Stepwise changes to a nanobody designed against a LuxR family regulator

The target is a LuxR family transcriptional regulator from the Terrabacteria group, possibly a single domain of it.

Target sequence: MGAAGFEAVAAASPATPTAPEPSLRDTLEARCAEVSAARSLSPREAEVLVYLARGFTPAYIAKSLVLSISTVRTHVRNIYRKLNVNKREELLHLIDEE

Starting nanobody, numbered sequentially rather than by an antibody scheme: QVQLVESGGGLVQPGGSLRLSCAASGFTSDDADMAWFRQAPGKEREGVSWLNLLDGSTTYVDSVKDRFTISRHNANNTVYLQMNMLKPEDTAIYYCAALAIIDVGDDFILVTYWGQGTQVTVSS

Predicted starting complex, target first:
């Protein structure tokens, strides 16, 4: 159900859109933002979600955000609960859905 | 080894009260949630209430808000669910659960530990 352009057909005046396609990384961050808004993640949870989706380790996330590992785990637990997933693979599948 | 044992279920009339207890053993980390779930006949198991062990915050589904209270006894690993103003639709098997994140390699995995459940029946 992506917003795929394609409607060049219906226009009586065919102006060609020239907007560049977003990179894979920009698309991932946009999806994470959509998911965060849809599931009412807190700002910190939304930030952690991006790290999780990018595949970073727990230690990296804790170091990068200057948080204890226990605090990172609390955010991940809340994210998983709000998204109804139990592991990163399920999280990525949910993010990849349209 | 984590073990959760529920008690306090039973038969009660509409408008009545019950207090469920969950004794937890083998689980000593404050880096977890304790929760109550319920499963009515023919329905999927649903979460009812959560208690964050780290900061003490609580969350409830709307259908039980202001009627149910989750709490913890500070001196032991016992979590309670006080259920007031019970309705026939509260009839279910109630499960205690503990939710924890475990590091497995480079991943974070949510593991849920379940009790065996206690029956609550609200009927005249």
């Amino acid at each position: 159900m992506g917003a795929a352009g394609f409607e060049a057909v219906a226009a009586a005046s065919p102006a060609t859109p020239t907007a560049p396609e977003p990179s894979l990384r920009d698309t991932l961050e946009a999806r994470c933002a959509e998911v965060s808004a849809a599931r009412s993640l807190s700002p910190r949870e939304a930030e952690v979600l991006v790290y999780l989706a990018r595949g970073f380790t727990p230690a990296y996330i804790a170091k990068s955000l200057v948080l204890s590992i226990s605090t990172v785990r609390t955010h991940v637990r809340n994210i998983y609960r709000k998204l109804n997933v139990n592991k990163r693979e399920e999280l990525l599948h949910l993010i990849d859905e349209e | 080894q984590v073990q959760l044992v529920e008690s306090g279920g039973g038969l009660v009339q509409p408008g009545g009260s019950l207090r469920l207890s969950c004794a937890a053993s083998g689980f000593t980390s404050d880096d977890a949630d304790m929760a109550w779930f319920r499963q009515a006949p023919g329905k999927e198991r649903e979460g009812v209430s959560w208690l964050n062990l780290l900061d003490g915050s609580t969350t409830y589904v709307d259908s039980v808000k202001d009627r149910f209270t989750i709490s913890r006894h500070n001196a032991n690993n016992t979590v309670y669910l006080q259920m007031n103003m019970l309705k026939p639709e509260d009839t279910a098997i109630y499960y205690c659960a503990a939710l924890a994140i475990i590091d497995v390699g480079d991943d974070f995995i949510l593991v849920t530990y379940w009790g065996q459940g206690t029956q609550v029946t609200v009927s005249s």

All structures and shifts in binding described here are computed predictions, and none has been checked by experiment.

Design 1 introduces N52K into CDR2 of the starting nanobody, the initial template, and computed binding goes down. Asn52 only grazes the target's Thr74 and Arg77, whereas lysine rests against Thr74, and binder Leu54 gains contact with target Ser70. These added contacts do not explain the decline.

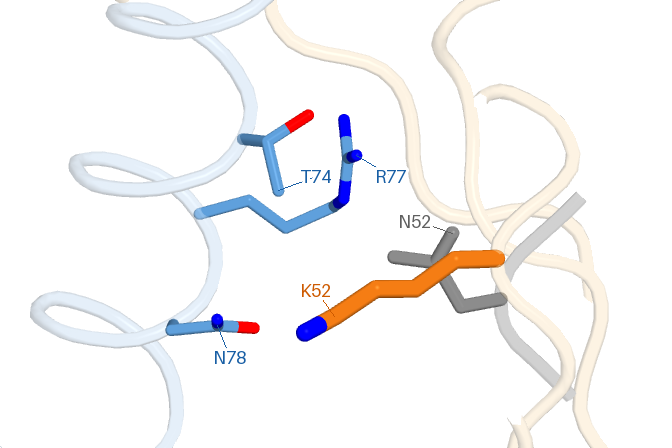
N52K near target Thr74, Arg77 and Asn78, with the old side chain gray, the new one orange and target residues blue. The close-ups each come from a single predicted structure, whose polar contacts are dashed; the discussion ignores those that don't recur across predictions.

Design 2 combines I101R and F108L in CDR3, and computed binding goes down sharply. In the template, Ile101 lies against the target's helical residues Arg73, Val76, Arg77 and Tyr80. Phe108 contacts target Leu52, Pro58, Val72 and Val76, and its backbone hydrogen-bonds to Tyr80. The nanobody now docks differently, with no lasting contact from Arg101 and Leu108 just brushing Arg73. Lost hydrophobic packing is a likely cause, though the two changes cannot be separated.

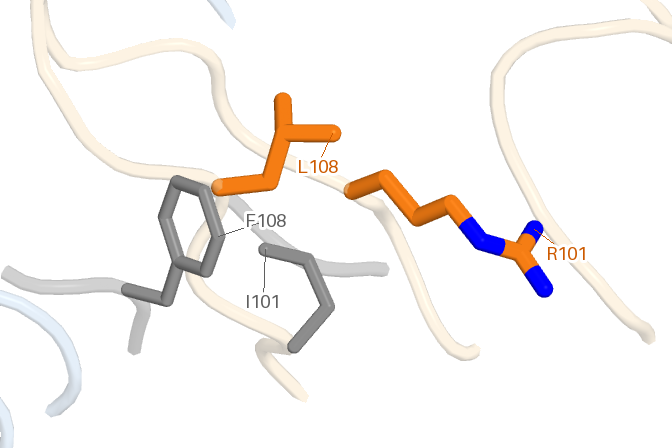
I101R and F108L with the template overlaid on the new pose, where no target residue is near enough to draw.

With L54I in CDR2 and L99T in CDR3, design 3 sees computed binding go down. Position 54 loses its faint contact with target Thr74. Leu99 had only skimmed target Arg77, whereas Thr99 hydrogen-bonds to target Arg81, which also gains a salt bridge from binder Asp33. However, binder Trp50 leaves Arg81, and binder Asp106 and Asp107 lose their hydrogen bond and salt bridge, respectively, to target Arg88. These losses may outweigh the gains.

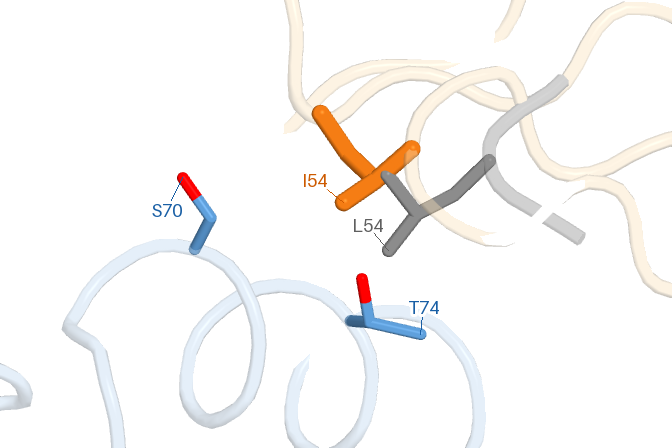
L54I beside target Ser70 and Thr74.

Design 4 carries L110R in CDR3, and its computed binding goes down. Leu110 sits against target Arg77, Tyr80 and Asn86, with a backbone-to-backbone hydrogen bond to Asn86 in a target loop. Arginine keeps that bond and adds another to Asn86, but gives up Arg77 and Tyr80. Binder Asp103 also loses its salt bridge to target Arg73. A positive side chain probably suits this arginine-rich surface less well than a nonpolar one.

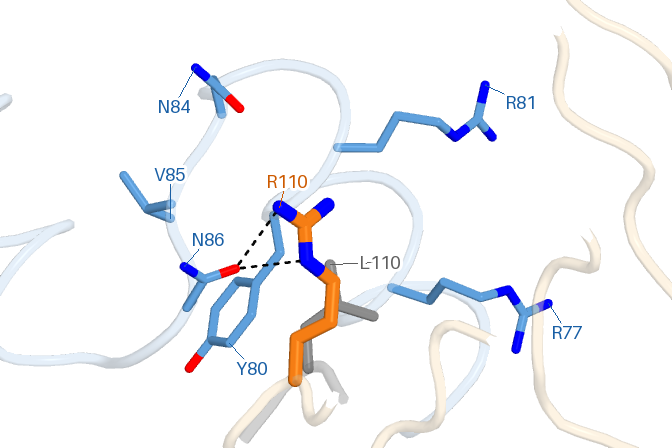
L110R among target Arg77, Tyr80, Arg81 and Asn86.

The single change I101Y in design 5 makes computed binding go down steeply, and the nanobody can no longer be placed reliably. The space Ile101 fills between target Arg73, Val76, Arg77 and Tyr80 may be too tight for an aromatic ring.

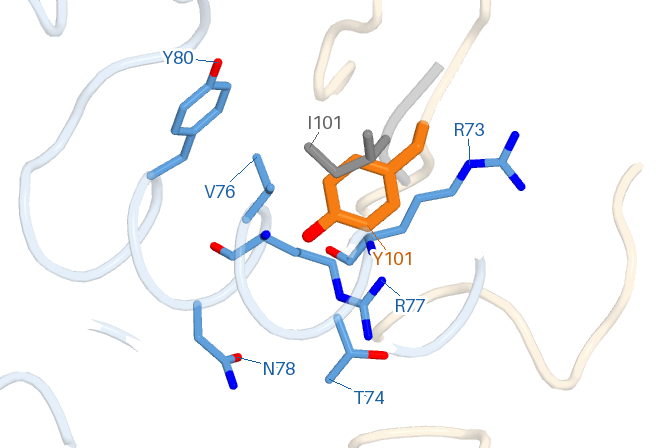
I101Y overlaid on the template's pose, near target Arg73, Val76, Arg77 and Tyr80.

Design 6 pairs W50A in CDR2 with D107Q in CDR3. Computed binding goes down a long way, leaving no dependable model of the complex. Alanine removes the broad ring that lay against target Arg81, and glutamine removes the charge that paired with target Arg88. Either loss, or both, could be responsible.

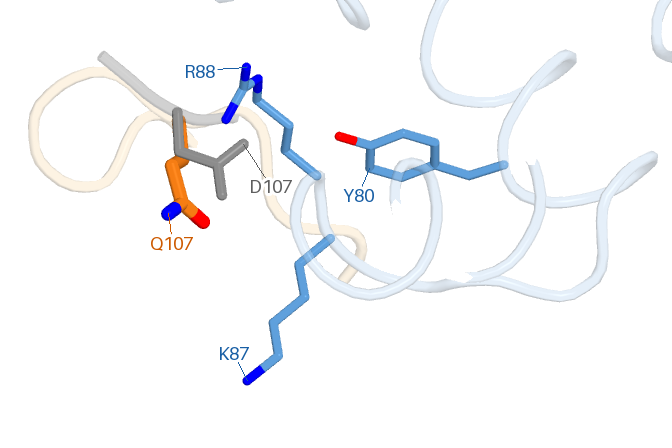
D107Q near target Tyr80, Lys87 and Arg88.

In design 7, the CDR3 change D103E makes computed binding go up. Like aspartate, glutamate forms a salt bridge with target Arg73, but it also reaches target Pro58, and binder Leu54 gains contact with target Ser70. The extra methylene appears to add packing while preserving the charge pair. This design becomes the template.

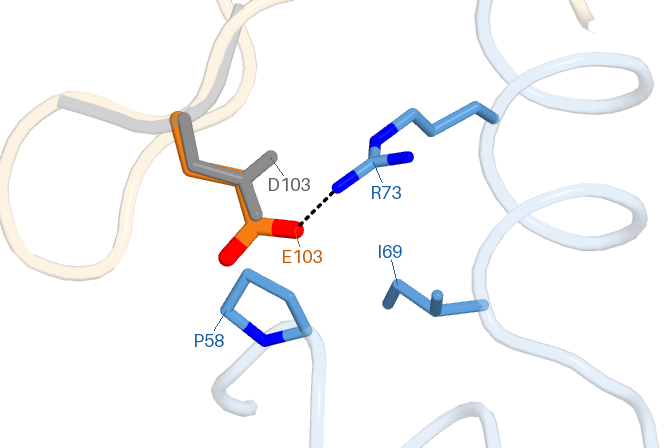
D103E with target Pro58, Ile69 and Arg73.

Design 8 adds L110F, and computed binding goes down sharply. No trustworthy pose emerges, so the fate of leucine's contacts with target Arg77, Tyr80 and Asn86 is unknown. The larger, stiffer ring may be hard to accommodate in this template.

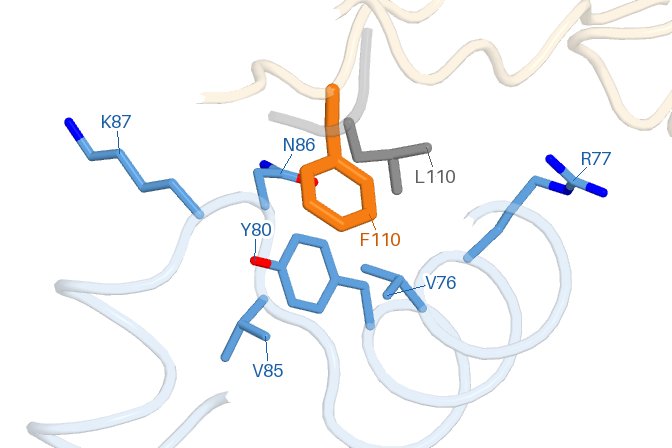
L110F overlaid on the template's pose, near target Arg77, Tyr80 and Asn86.

D107N and F108R come together in design 9, where computed binding goes far down and the docking is uncertain. In this template, Asp107 lies against target Arg88 and hydrogen-bonds to its backbone. The pair removes that acid and puts a positive charge where Phe108 met the nonpolar patch around target Val72 and Val76, plausibly a costly place for one.

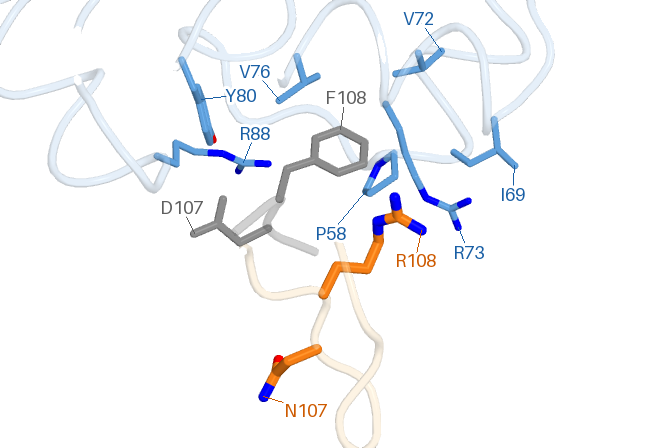
D107N and F108R overlaid on the template's pose, near target Pro58, Val72, Val76 and Arg88.

Design 10 makes A32Y in CDR1 and I109V in CDR3, and computed binding stays about level. Tyr32, like alanine, hardly reaches target Arg77. The shorter Val109 trades isoleucine's packing against target Lys87 for glancing contacts with Asn86 and Lys87. Both positions seem peripheral, and neither change is kept.

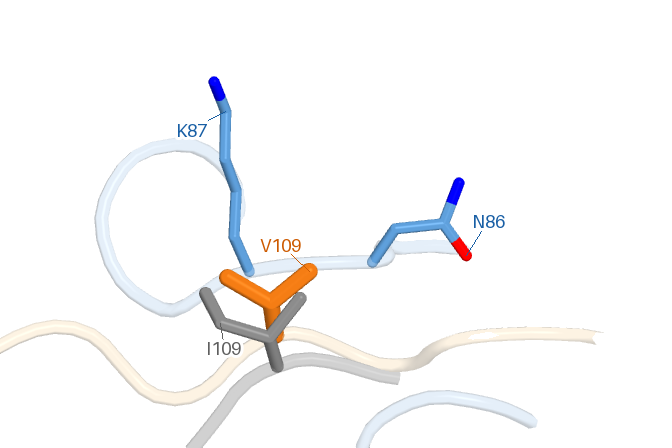
I109V beside target Asn86 and Lys87.

After N52R in design 11, computed binding is essentially unchanged, and the template stands. Arginine settles against target Thr74, which asparagine only grazed, but brings its charge close to target Arg77. Packing and repulsion may cancel, although the contacts do not show why lysine fared worse in the earlier template.

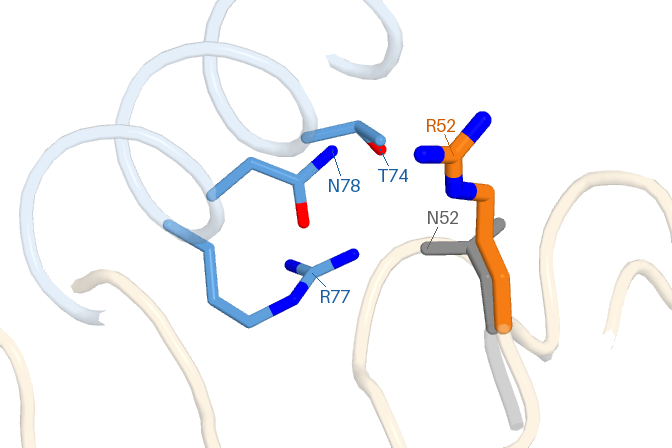
N52R near target Thr74, Arg77 and Asn78.

Design 12 combines L99E with L110F, and computed binding holds roughly steady. Leu99 scarcely met the target, but Glu99 forms a salt bridge with target Arg81, as binder Asp33 now does too. Phe110 retains leucine's contacts and backbone bond and also reaches Arg81. Since L110F alone was strongly unfavorable in this template, Glu99 evidently compensates, perhaps through those charge pairs. With no net gain, the pair is not carried forward.

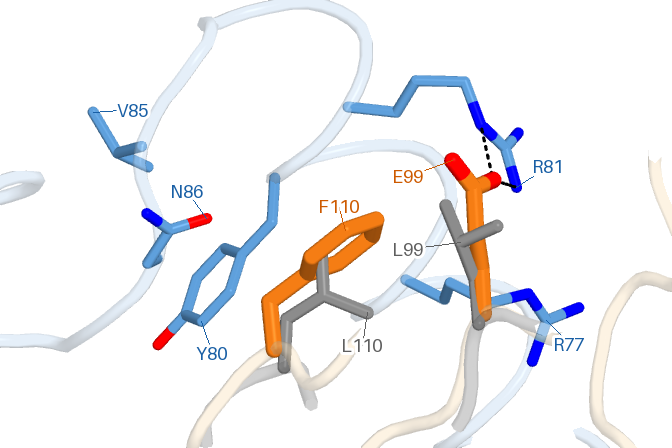
L99E and L110F with target Arg77, Tyr80, Arg81 and Asn86.

For design 13, with E103L and D106T in CDR3, computed binding goes down. Leu103 still touches target Pro58 but cannot form the salt bridge to Arg73. Asp106 had rested on target Thr57 and hydrogen-bonded through its backbone to Arg88, whereas Thr106 only skims Thr57 and Pro58. Binder Asp107 also loses its packing against Arg88. Removing two acids from a basic interface probably contributes, though their shares are unresolved.

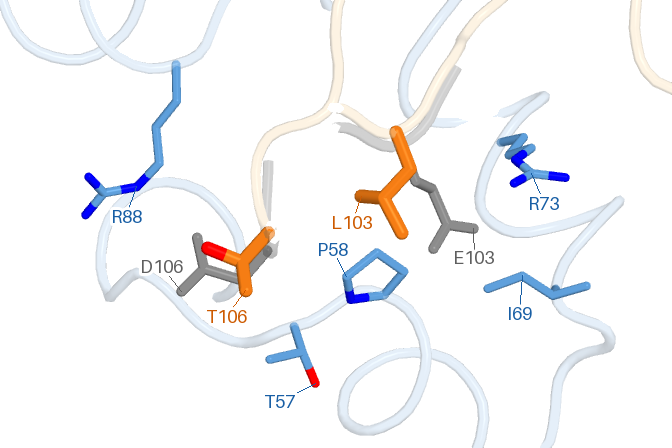
E103L and D106T near target Thr57, Pro58, Arg73 and Arg88.

Design 14 carries D107N alone, and computed binding probably goes down. Aspartate's packing and hydrogen bond at target Arg88 give way to faint contacts with target Tyr80, Arg88 and Glu89, and binder Asp31 loses packing against target Arg73. The negative charge may help hold this part of CDR3 in place. The milder outcome suggests that F108R drove much of the drop in design 9.

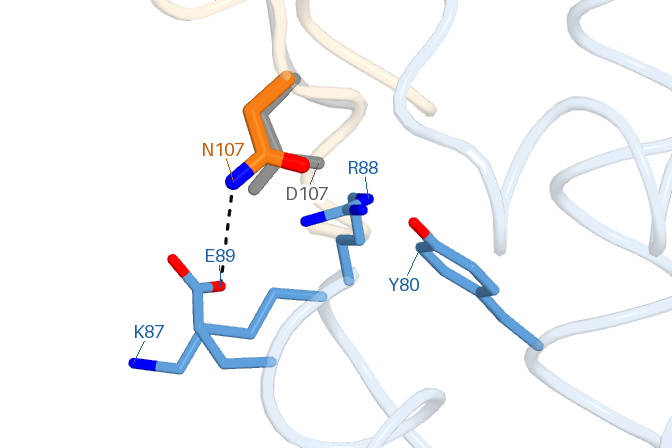
D107N with target Tyr80, Lys87, Arg88 and Glu89.

Design 15 joins A32Y to the CDR3 change A100V, and computed binding goes up. Position 32 still only brushes target Arg77, and neither alanine nor valine at 100 makes a lasting target contact. Binder Asp31, however, gains a salt bridge to Arg77, while binder Leu54 leaves target Ser70. The benefit may be indirect, through the shape of the loops. A32Y brought no gain alongside I109V, but A100V is never tested alone, so the credit stays with the pair. This design becomes the template.

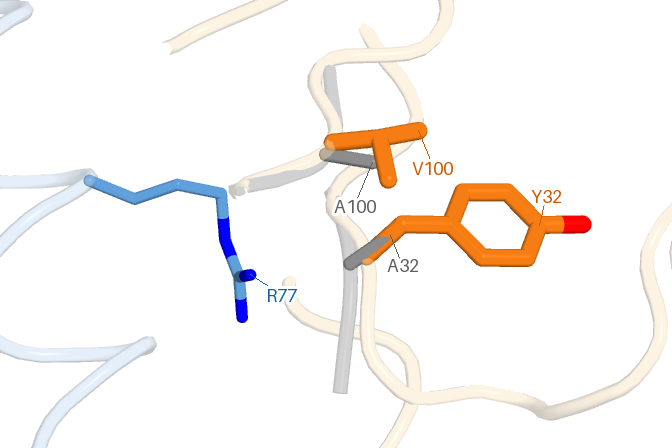
A32Y and A100V with target Arg77.

With L110H in design 16, computed binding goes down steeply and no reliable pose is found. In this template, Leu110 lies against target Tyr80 and Asn86 and keeps its backbone bond to Asn86. A rigid, polar ring is probably a poor substitute for that nonpolar packing.

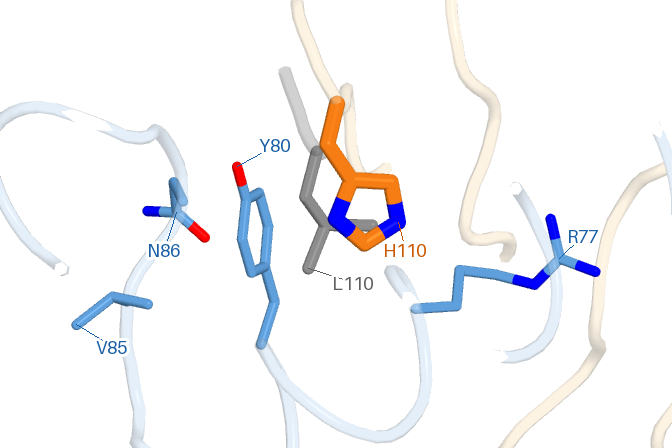
L110H overlaid on the template's pose, near target Arg77, Tyr80, Val85 and Asn86.

Design 17 makes Y32F and I101P, and computed binding goes far down, with the nanobody's placement unresolved. Phenylalanine only removes a hydroxyl from a residue that hardly meets target Arg77. Proline is the likelier cause, since it constrains the CDR3 backbone and removes the side chain that spanned target Arg73, Val76, Arg77 and Tyr80, but the pair does not prove this.

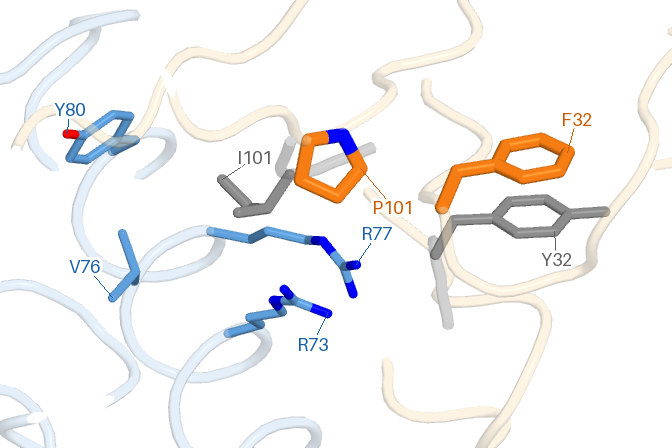
Y32F and I101P near target Arg73, Val76, Arg77 and Tyr80.

The best design overall is design 15, which carries A32Y, A100V and D103E. Its computed binding is far above that of the starting nanobody, and its interface is modelled with confidence.

Final sequence: QVQLVESGGGLVQPGGSLRLSCAASGFTSDDYDMAWFRQAPGKEREGVSWLNLLDGSTTYVDSVKDRFTISRHNANNTVYLQMNMLKPEDTAIYYCAALVIIEVGDDFILVTYWGQGTQVTVSS

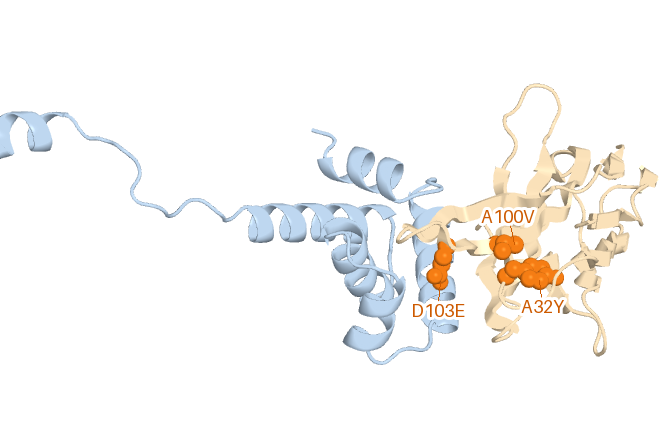
The final complex, with the target pale blue, the binder pale orange and side chains that differ from the start shown as orange spheres.

For this target, the predictions favor a nonpolar CDR3 core bordered by acidic residues. Binder position 101 suits a branched aliphatic side chain, isoleucine, against target Arg73, Val76, Arg77 and Tyr80. Position 108 suits phenylalanine on the patch formed by target Leu52, Pro58, Val72 and Val76. Position 110 suits leucine beside target Tyr80, with its backbone bonded to Asn86. Around this core, binder Asp31 pairs with target Arg73 and Arg77, Asp33 with Arg77, and Glu103 with Arg73, where the longer acid is preferred. Binder Asp106 and Asp107 meet target Arg88, Trp50 covers Arg81, and Asn52 hydrogen-bonds to Thr74. Tyr32 and Val100 are favored together despite little direct contact.

The predictions argue against adding positive charge to the core, stripping the acids or Trp50, and placing tyrosine or probably proline at 101. They also disfavor rings at 110, where phenylalanine is tolerated only alongside Glu99.